A nanobody against an antibiotic biosynthesis monooxygenase

The starting design is a 122-residue nanobody set against a helical face and neighboring strands of an antibiotic biosynthesis monooxygenase from Actinomycetota, or possibly one domain of it. All structures and binding effects here are computed, and none is measured in a laboratory.

Target sequence: MFVNLVRFPALVEGREAAFVEWFERSNKVYRDFPGFVLRRLLRSADGSYAAVVEHASELTFMAMHTSPERQQMWDEVEPLLQGRPEPAFFEVVDEVLPESCSLEDRS

Starting nanobody: QVQLVESGGGLVQAGGSLRLSCAASGSLFGANFLGWYRQAPGKQRELVAVINQSGRTSYADSVEGRSTISSDNAKNTVYLQLSSLKPEDTAVYYCNAVNFNSSSSGGYDNYWGQGTQVTVSS

Predicted starting complex, target first:
């Protein structure tokens, strides 16, 4: 499992609603890529934004990142940002899920 | 300006091996991700293998256990070793480099080579 923790730069003044709306629309695009696991928008107490993006592997993440669909989503969000997103890449080394997610009979 | 040049393709018998090379000109070799893609006739391009700056690798299921990606920073070169080749491995193989520390369009630099043909005969 591969994780990208993205810190967004400051938003253009007055464009927060457009940015959040963009993120919601982009999720519909990114969820259809092979290896997609999850994508979350986070907001800190100081109002800055970050995202968590998880893929099955670095391979599936890179296939998404080199796609025309990714380029289109970037072209839409770039005018809303006052800089570049800052990625940080991680491998998942441990995880626990609620027991309700494992109700499937595994015998 | 950065260029990627693939080499090492050719005709090989099924079960054989090839090593593909990708030489980079310029400063791009320190890219966050280096990878190999392939495109078979009538099919979409698929990502085959990726190596990051720390040397960590990832492979498509179709080549896992039969391929090795590696890099040589001193020679500014990335390699793809293919073994136990099958006719379905026949494709044009493309080298790719991605650098997230760029201000280019899309928030990253994305560079492609011109490709090298691999043909696996039965």
């Amino acid at each position: 499992m591969f994780v990208n923790l993205v810190r967004f730069p400051a938003l253009v003044e007055g464009r927060e609603a457009a940015f959040v709306e963009w993120f919601e629309r982009s999720n519909k695009v990114y969820r259809d890529f092979p290896g997609f696991v999850l994508r979350r928008l986070l907001r800190s107490a100081d109002g800055s934004y970050a995202a968590v993006v998880e893929h099955a592997s670095e391979l599936t993440f890179m296939a998404m990142h080199t796609s025309p669909e990714r380029q289109q989503m970037w072209d839409e969000v770039e005018p809303l940002l006052q800089g570049r997103p800052e990625p940080a890449f991680f491998e998942v080394v441990d995880e626990v899920l609620p027991e309700s997610c494992s109700l499937e009979d595994r015998s | 300006q950065v260029q990627l040049v693939e080499s090492g393709g050719g005709l090989v018998q099924a079960g054989g091996s090839l090593r593909l090379s990708c030489a980079a000109s310029g400063s791009l070799f320190g890219a966050n991700f280096l990878g190999w893609y392939r495109q078979a006739p009538g099919k979409q391009r698929e990502l085959v293998a990726v190596i990051n700056q720390s040397g960590r690798t990832s492979y498509a299921d179709s080549v896992e256990g039969r391929s090795t990606i590696s890099s040589d920073n001193a020679k500014n070169t990335v390699y793809l070793q293919l073994s136990s080749l099958k006719p379905e491995d026949t494709a044009v193989y493309y080298c790719n480099a991605v650098n997230f520390n760029s201000s280019s369009s899309g928030g990253y630099d994305n560079y492609w080579g011109q490709g090298t043909q691999v043909t696996v005969s039965s």

Residues are numbered sequentially along each chain, not by an antibody scheme. The nanobody's F33, in CDR1, lies against target F2, E58, M62 and F89. Framework L47 covers target L59, M62 and A63, and Y37 hydrogen-bonds to target T66. From CDR2, N52 and R56 meet target E58, while CDR3 runs past target H65, R70 and R84. Each mutant changes the nanobody and is compared with the parent, the best design so far.

G107, in CDR3, only grazes target W74 and R84. After G107D, does binding go down?

No, it is predicted to go up, and G107D is kept. The aspartate forms a salt bridge with target R70 and rests against W74, so the likely gain is a charge pair that glycine cannot offer. Elsewhere, binder S58 picks up a hydrogen bond to the backbone of target L59.

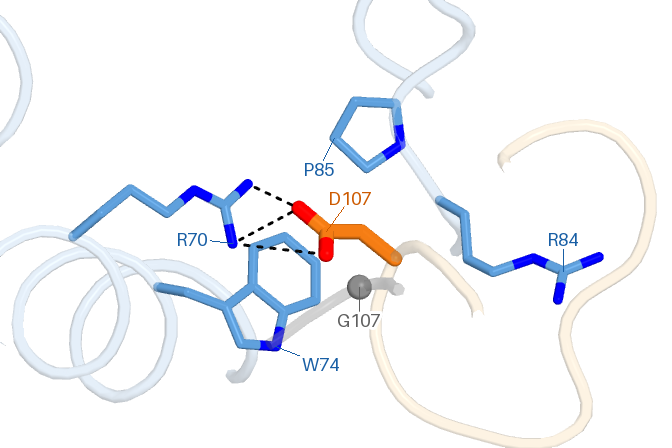
G107D beside target R70, W74 and R84, with the old residue in gray, the new in orange and the target's residues in blue. The close-ups each come from a single predicted structure, whose polar contacts are dashed; the text goes by what most predictions agree on, which may be fewer bonds.

N52 hydrogen-bonds to target E58. Should I worry that N52D might harm binding?

Yes, binding is predicted to worsen. Aspartate keeps the size of asparagine but sets a negative charge beside E58, and binder R56 loses its salt bridge to that glutamate. Repulsion is the likely cause.

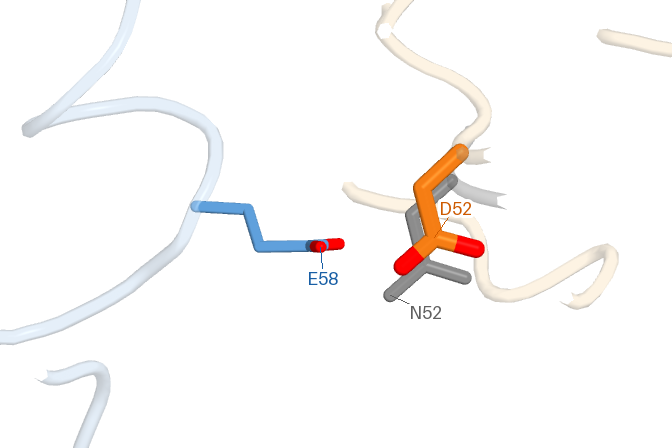
N52D beside target E58.

S58, in CDR2, bonds to the backbone of target L59, and G106, in CDR3, brushes target W74 and R84. Is S58L with G106E an improvement?

No, it is a large predicted regression. The leucine leans on target L59 but cannot make serine's hydrogen bond, and the glutamate finds no lasting partner. Binder L47 also leaves target M62 and A63, suggesting that one or both changes disturb the seating.

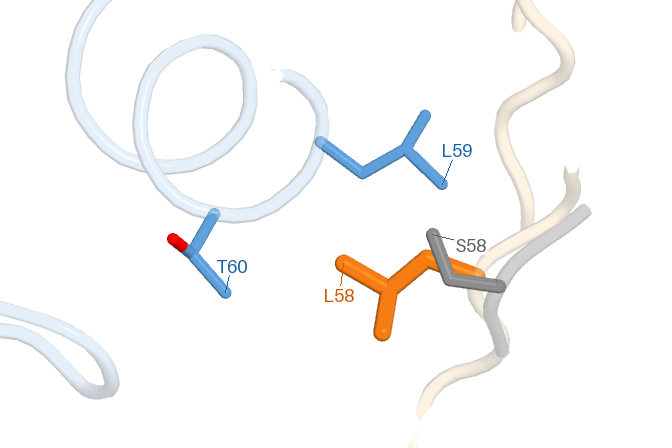
S58L near target L59 and T60, with the old binder laid onto the new pose.

Does binding fall with N52E, which replaces the same hydrogen-bond partner of target E58?

Yes, predicted binding falls. The longer acid also ends up close to E58. With aspartate and glutamate each faring worse on its own, this spot appears to disfavor negative charge.

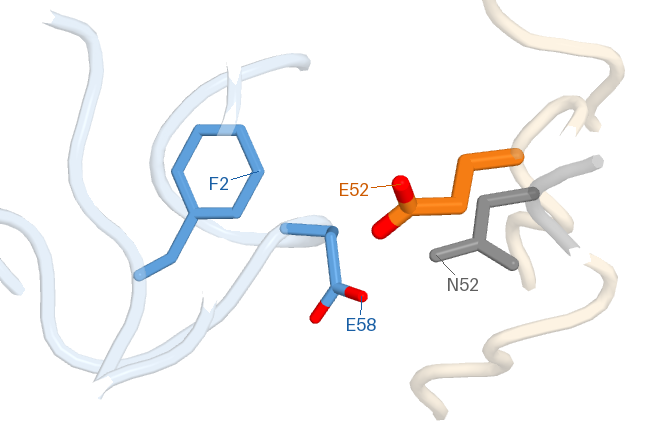
N52E near target F2 and E58.

S58 bonds to the backbone of target L59, which binder Y59 hardly reaches. Is S58I with Y59F cause for concern?

Yes, binding is predicted to be far worse, and the complex cannot be modelled reliably. Both changes remove a hydroxyl. Losing serine's hydrogen bond may matter, but there are no trustworthy contacts to check.

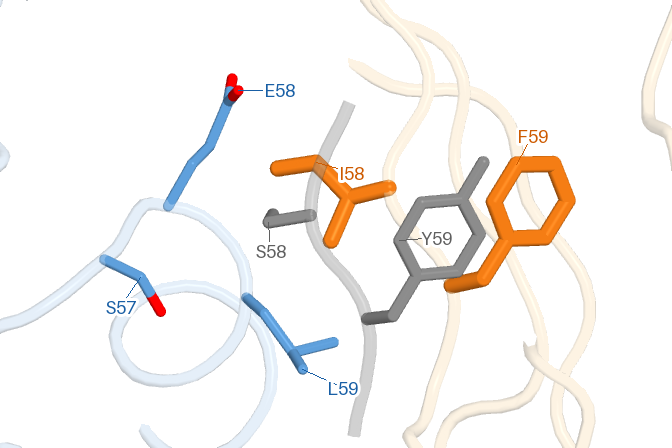
S58I and Y59F near target S57, E58 and L59.

In the parent's CDR3, S102 has no stable contact, while Y108 lies against target H65 and bonds to its backbone. Does S102R with Y108G make a better binder?

No, the prediction is a step back. The arginine only skims target R84, and the glycine gives up the hold on H65. The missing ring or the added positive charge near an arginine could be responsible.

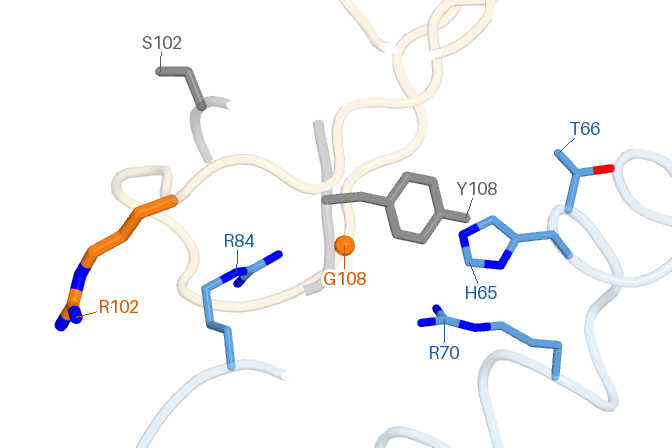
S102R and Y108G near target H65, T66, R70 and R84.

N52 bonds to target E58, and F100, in CDR3, nestles against target H65, P87 and F89. Does N52F with F100N weaken binding?

Yes, computed binding drops sharply, and no dependable pose emerges. The pair puts a ring beside an acid and an amide on a largely nonpolar patch, and either mismatch could be enough.

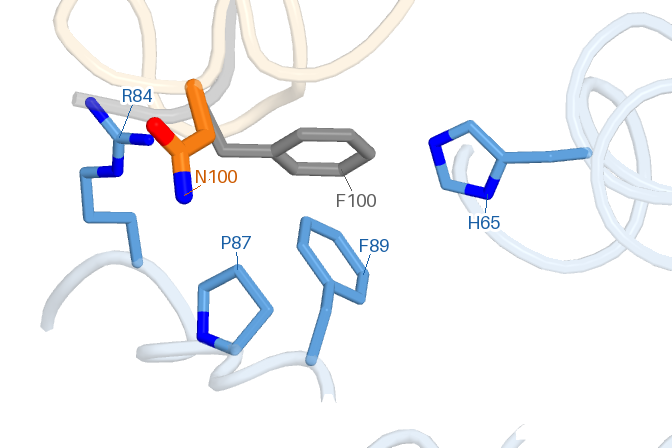
F100N near target H65, R84, P87 and F89.

Should I be uneasy about S58R with F100V, given that S58 bonds to the backbone of target L59 and F100 covers target H65, P87 and F89?

Yes, binding is expected to suffer badly, and the nanobody's placement is uncertain. Valine is nonpolar but may be too short to span the patch, while arginine may crowd the space serine occupies.

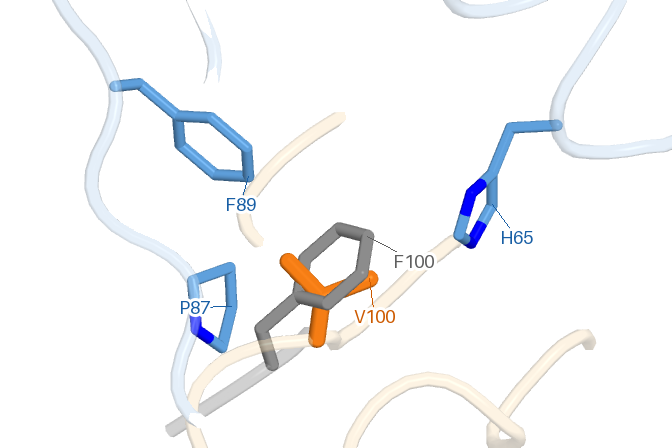
F100V near target H65, P87 and F89.

N52 bonds to target E58, whereas N101, in CDR3, holds nothing consistently. Does N52R with N101G represent an advance?

No, it is a major setback in the prediction, with no credible pose. Opposite charge beside E58 is evidently no guarantee. Arginine may be too bulky there, or glycine may loosen CDR3.

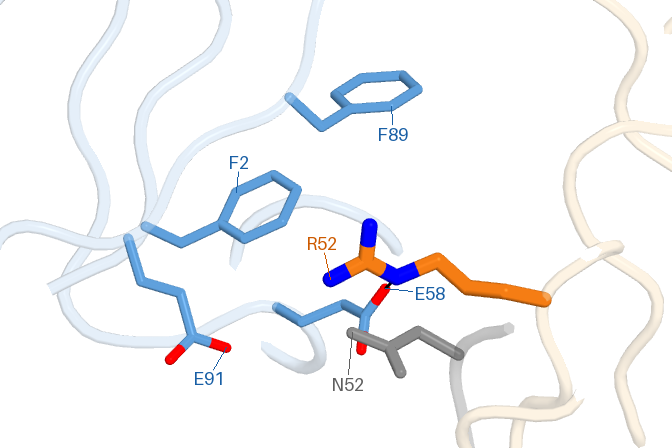
N52R near target F2, E58, F89 and E91.

F100 sits on target H65, P87 and F89, and D107 pairs with target R70 and touches W74. Is binding lower after F100N with D107L?

Yes, it is predicted to be much lower, and the model settles on no clear arrangement. Removing both the aromatic ring and the salt bridge probably leaves CDR3 with little grip.

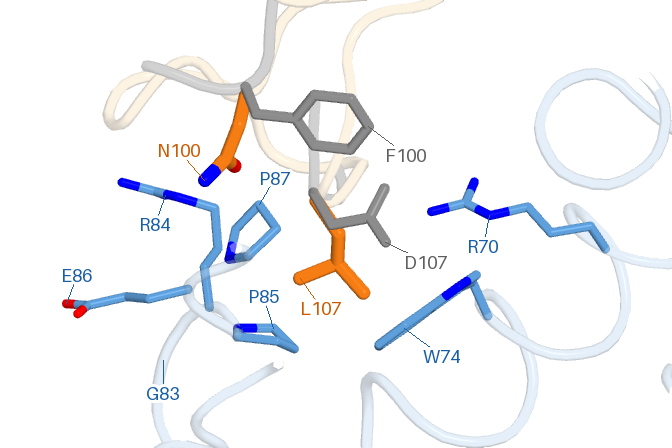
F100N and D107L near target R70, W74, R84 and P87.

N101 has no lasting contact, and N110, also in CDR3, only just reaches target T66. Might N101D with N110Q spoil binding?

No, the pair should enhance it, according to the prediction, and both changes are kept. Neither new residue gains a firm contact, so the reason is unclear. Binder G106 adds a backbone bond to target R84, and Y108 gains contact with target T66 while losing its bond to H65. Extra negative charge may suit a loop near target arginines.

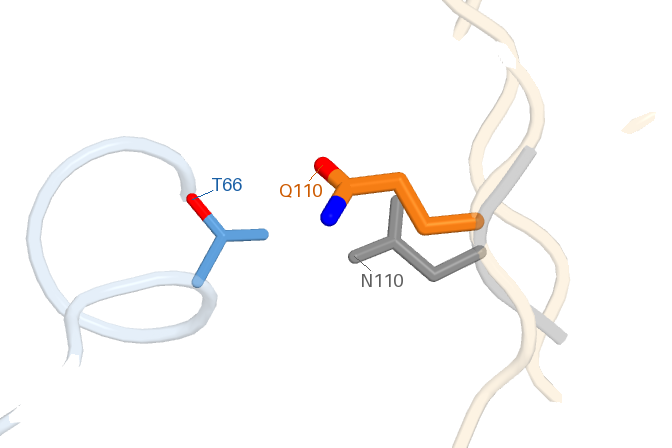
N110Q near target T66.

In CDR3, V98 rests on target M62, and the backbone of S104 now bonds to target R84. Is V98P with S104N an upgrade?

No, predicted binding is far poorer, and no reliable pose is found. Proline restricts the backbone and lacks an amide hydrogen, so it may distort the base of the loop, though S104N could contribute.

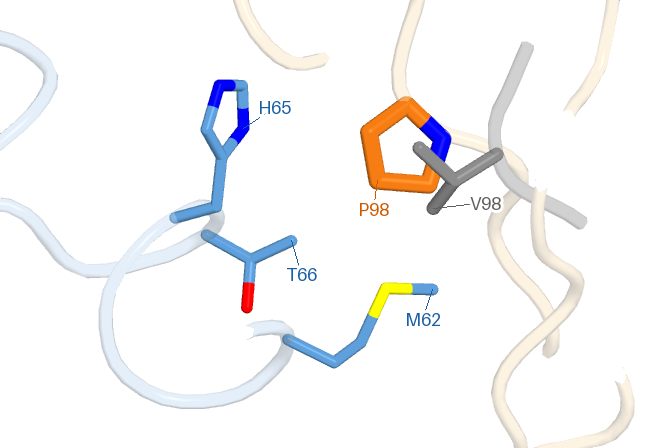
V98P near target M62, H65 and T66.

F100 covers target H65, P87 and F89, while D107 engages target R70, W74 and R84. Does binding decline with F100W and D107N?

Yes, the model predicts a decline. Tryptophan keeps the patch and adds target F61 and a backbone bond to R84. Asparagine hydrogen-bonds to target R70 and Q71 but cannot form a salt bridge. The lost charge is a plausible cause, although binder S102 and G106 also lose backbone bonds to R84.

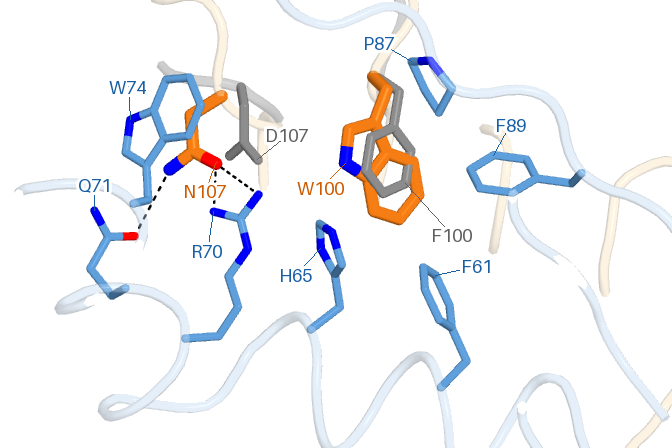
F100W and D107N among target F61, H65, R70, Q71, W74, P87 and F89.

R56 forms salt bridges with target E58 and E91, and the backbone of S104 bonds to target R84. Is R56Q with S104T something to worry about?

Yes, binding is expected to weaken. Glutamine manages only a hydrogen bond to E91, and threonine scarcely meets R84. A neutral amide probably serves these acids less well than arginine, though the two changes are not separated.

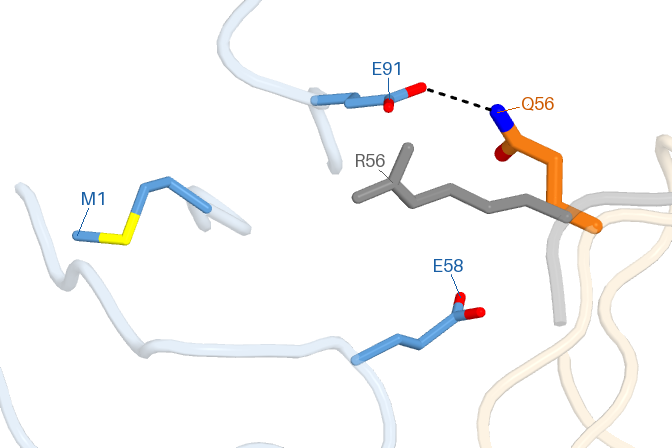
R56Q near target M1, E58 and E91.

V98 touches target M62, and the backbone of S102 bonds to target R84 in this parent. Does V98L with S102T improve binding?

Yes, it is a predicted improvement, and both changes are kept. Leucine reaches target T66 as well as M62, while threonine only grazes R84. Binder Y37 and V50 close in on M62, and F33 shifts from it to target F61. Snugger packing around the methionine is the likely benefit.

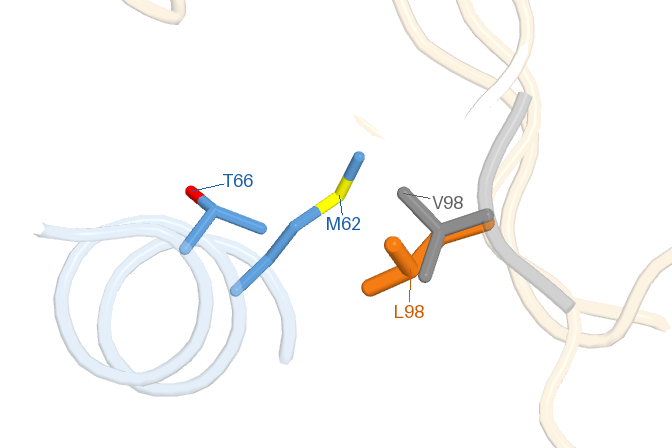
V98L near target M62 and T66.

V50, in CDR2, lies on target L59 and M62, and N96, at the base of CDR3, brushes M62. Does V50M with N96W reduce binding?

Yes, predicted binding drops a long way. Methionine adds contact with target E58, but tryptophan hardly meets the target, just skimming T66. Binder F33 loses target F2 and F61, and N32 loses target F89, so the added bulk may push CDR1 out of place.

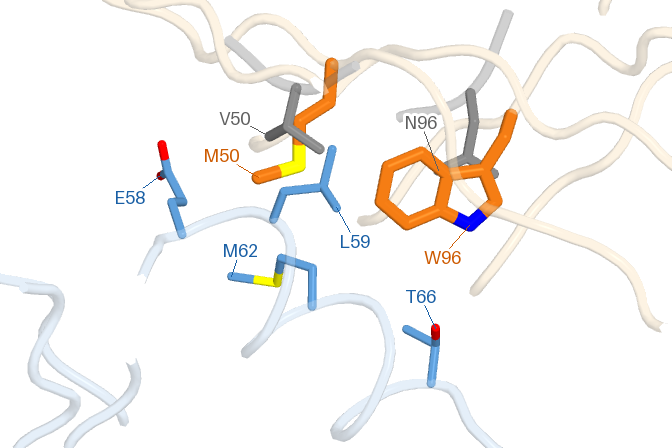
V50M and N96W near target E58, L59, M62 and T66.

R56 pairs with target E58 and E91, and L98 fits against target M62 and T66. Should R56H with L98W make me nervous?

Yes, binding is predicted to deteriorate greatly, with no trustworthy pose. Histidine is shorter than arginine and mostly uncharged, and tryptophan may overfill the space leucine occupies.

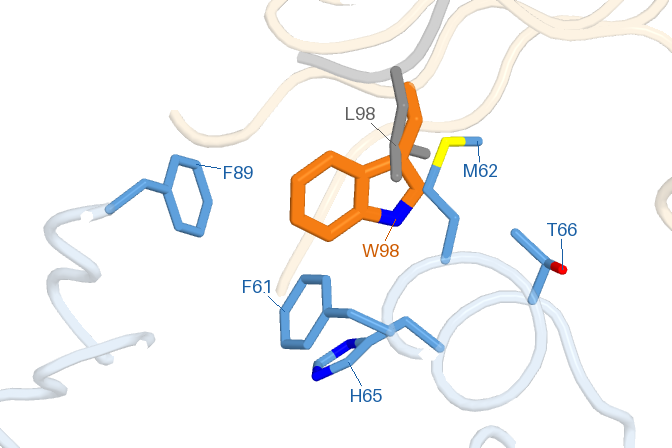
L98W near target F61, M62, H65, T66 and F89.

T102 makes only glancing contact with target R84, and Y108 lies on target H65 and T66. Is T102S with Y108G a gain?

No, predicted binding is about level, and the parent stays. Serine remains marginal and glycine has no steady partner, but binder L98 shifts onto target H65 and Y37 bonds to target T66, perhaps compensating. The tyrosine looks dispensable in this parent, and the result hints that the earlier gain owes more to V98L than to S102T.

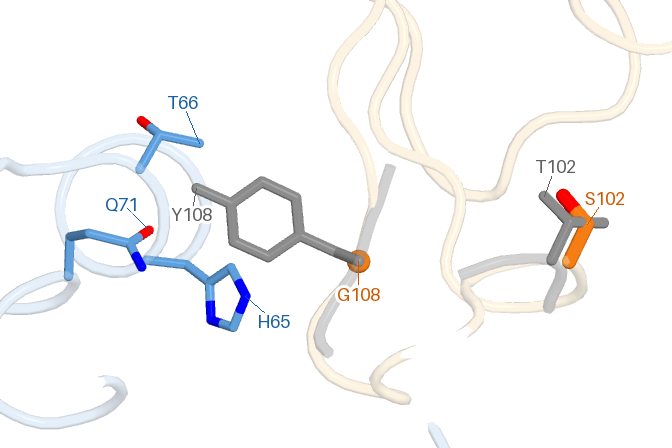
T102S and Y108G near target H65, T66 and Q71.

F33 contacts target F2, E58, F61 and F89, and L98 contacts target M62 and T66. Does binding go down after F33R with L98F?

Yes, the computed loss is large, and the pose is unresolved. Arginine would bring charge into a mostly aromatic cluster, and phenylalanine may be too broad for the leucine's site.

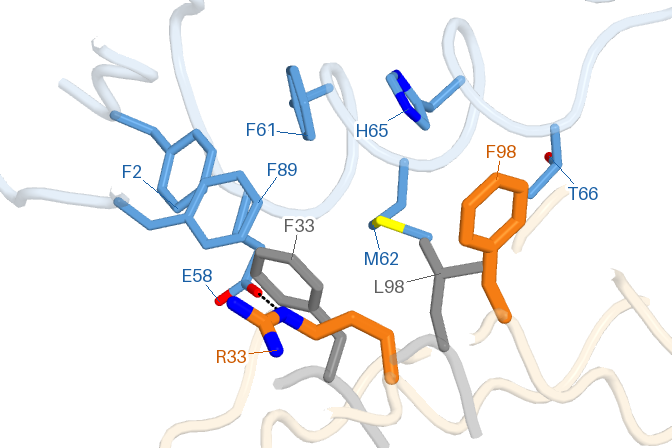
F33R and L98F near target F2, E58, F61, M62, T66 and F89.

The best design overall carries V98L, N101D, S102T, G107D and N110Q, all in CDR3. It is predicted to bind far better than the start, with moderate confidence in its modelled interface.

Final nanobody: QVQLVESGGGLVQAGGSLRLSCAASGSLFGANFLGWYRQAPGKQRELVAVINQSGRTSYADSVEGRSTISSDNAKNTVYLQLSSLKPEDTAVYYCNALNFDTSSSGDYDQYWGQGTQVTVSS

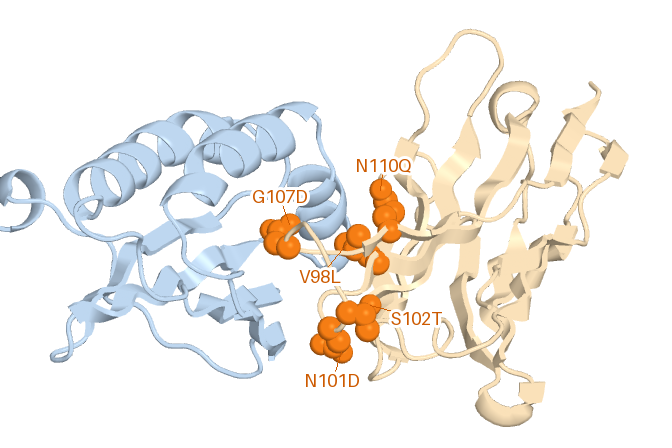
The whole final complex, with the target in pale blue, the binder in pale orange and the side chains that differ from the start as orange spheres.

So what does this target want from a binder? The predictions favor a close nonpolar fit at the center: F33 against target F2, F61 and F89, F100 over target H65 and P87, and medium-sized aliphatic side chains at binder 47, 50 and 98 around target M62. Around that core they favor complementary polar groups: aspartate at 107 for target R70, arginine at 56 for target E58 and E91, neutral asparagine at 52 for E58, and serine at 58 for the backbone of target L59. The CDR3 backbone also meets target R84, while the side chain at binder 108 seems more negotiable.

The clearest lessons, each resting on single changes, are to place an acid at 107 and to avoid one at 52. More tentatively, since the evidence comes from paired changes, the predictions disfavor proline or large rings at 98, added bulk at 50 and 96, small side chains at 100, charge at 33, larger residues at 52 and 58, and removing the charge at 56 or 107.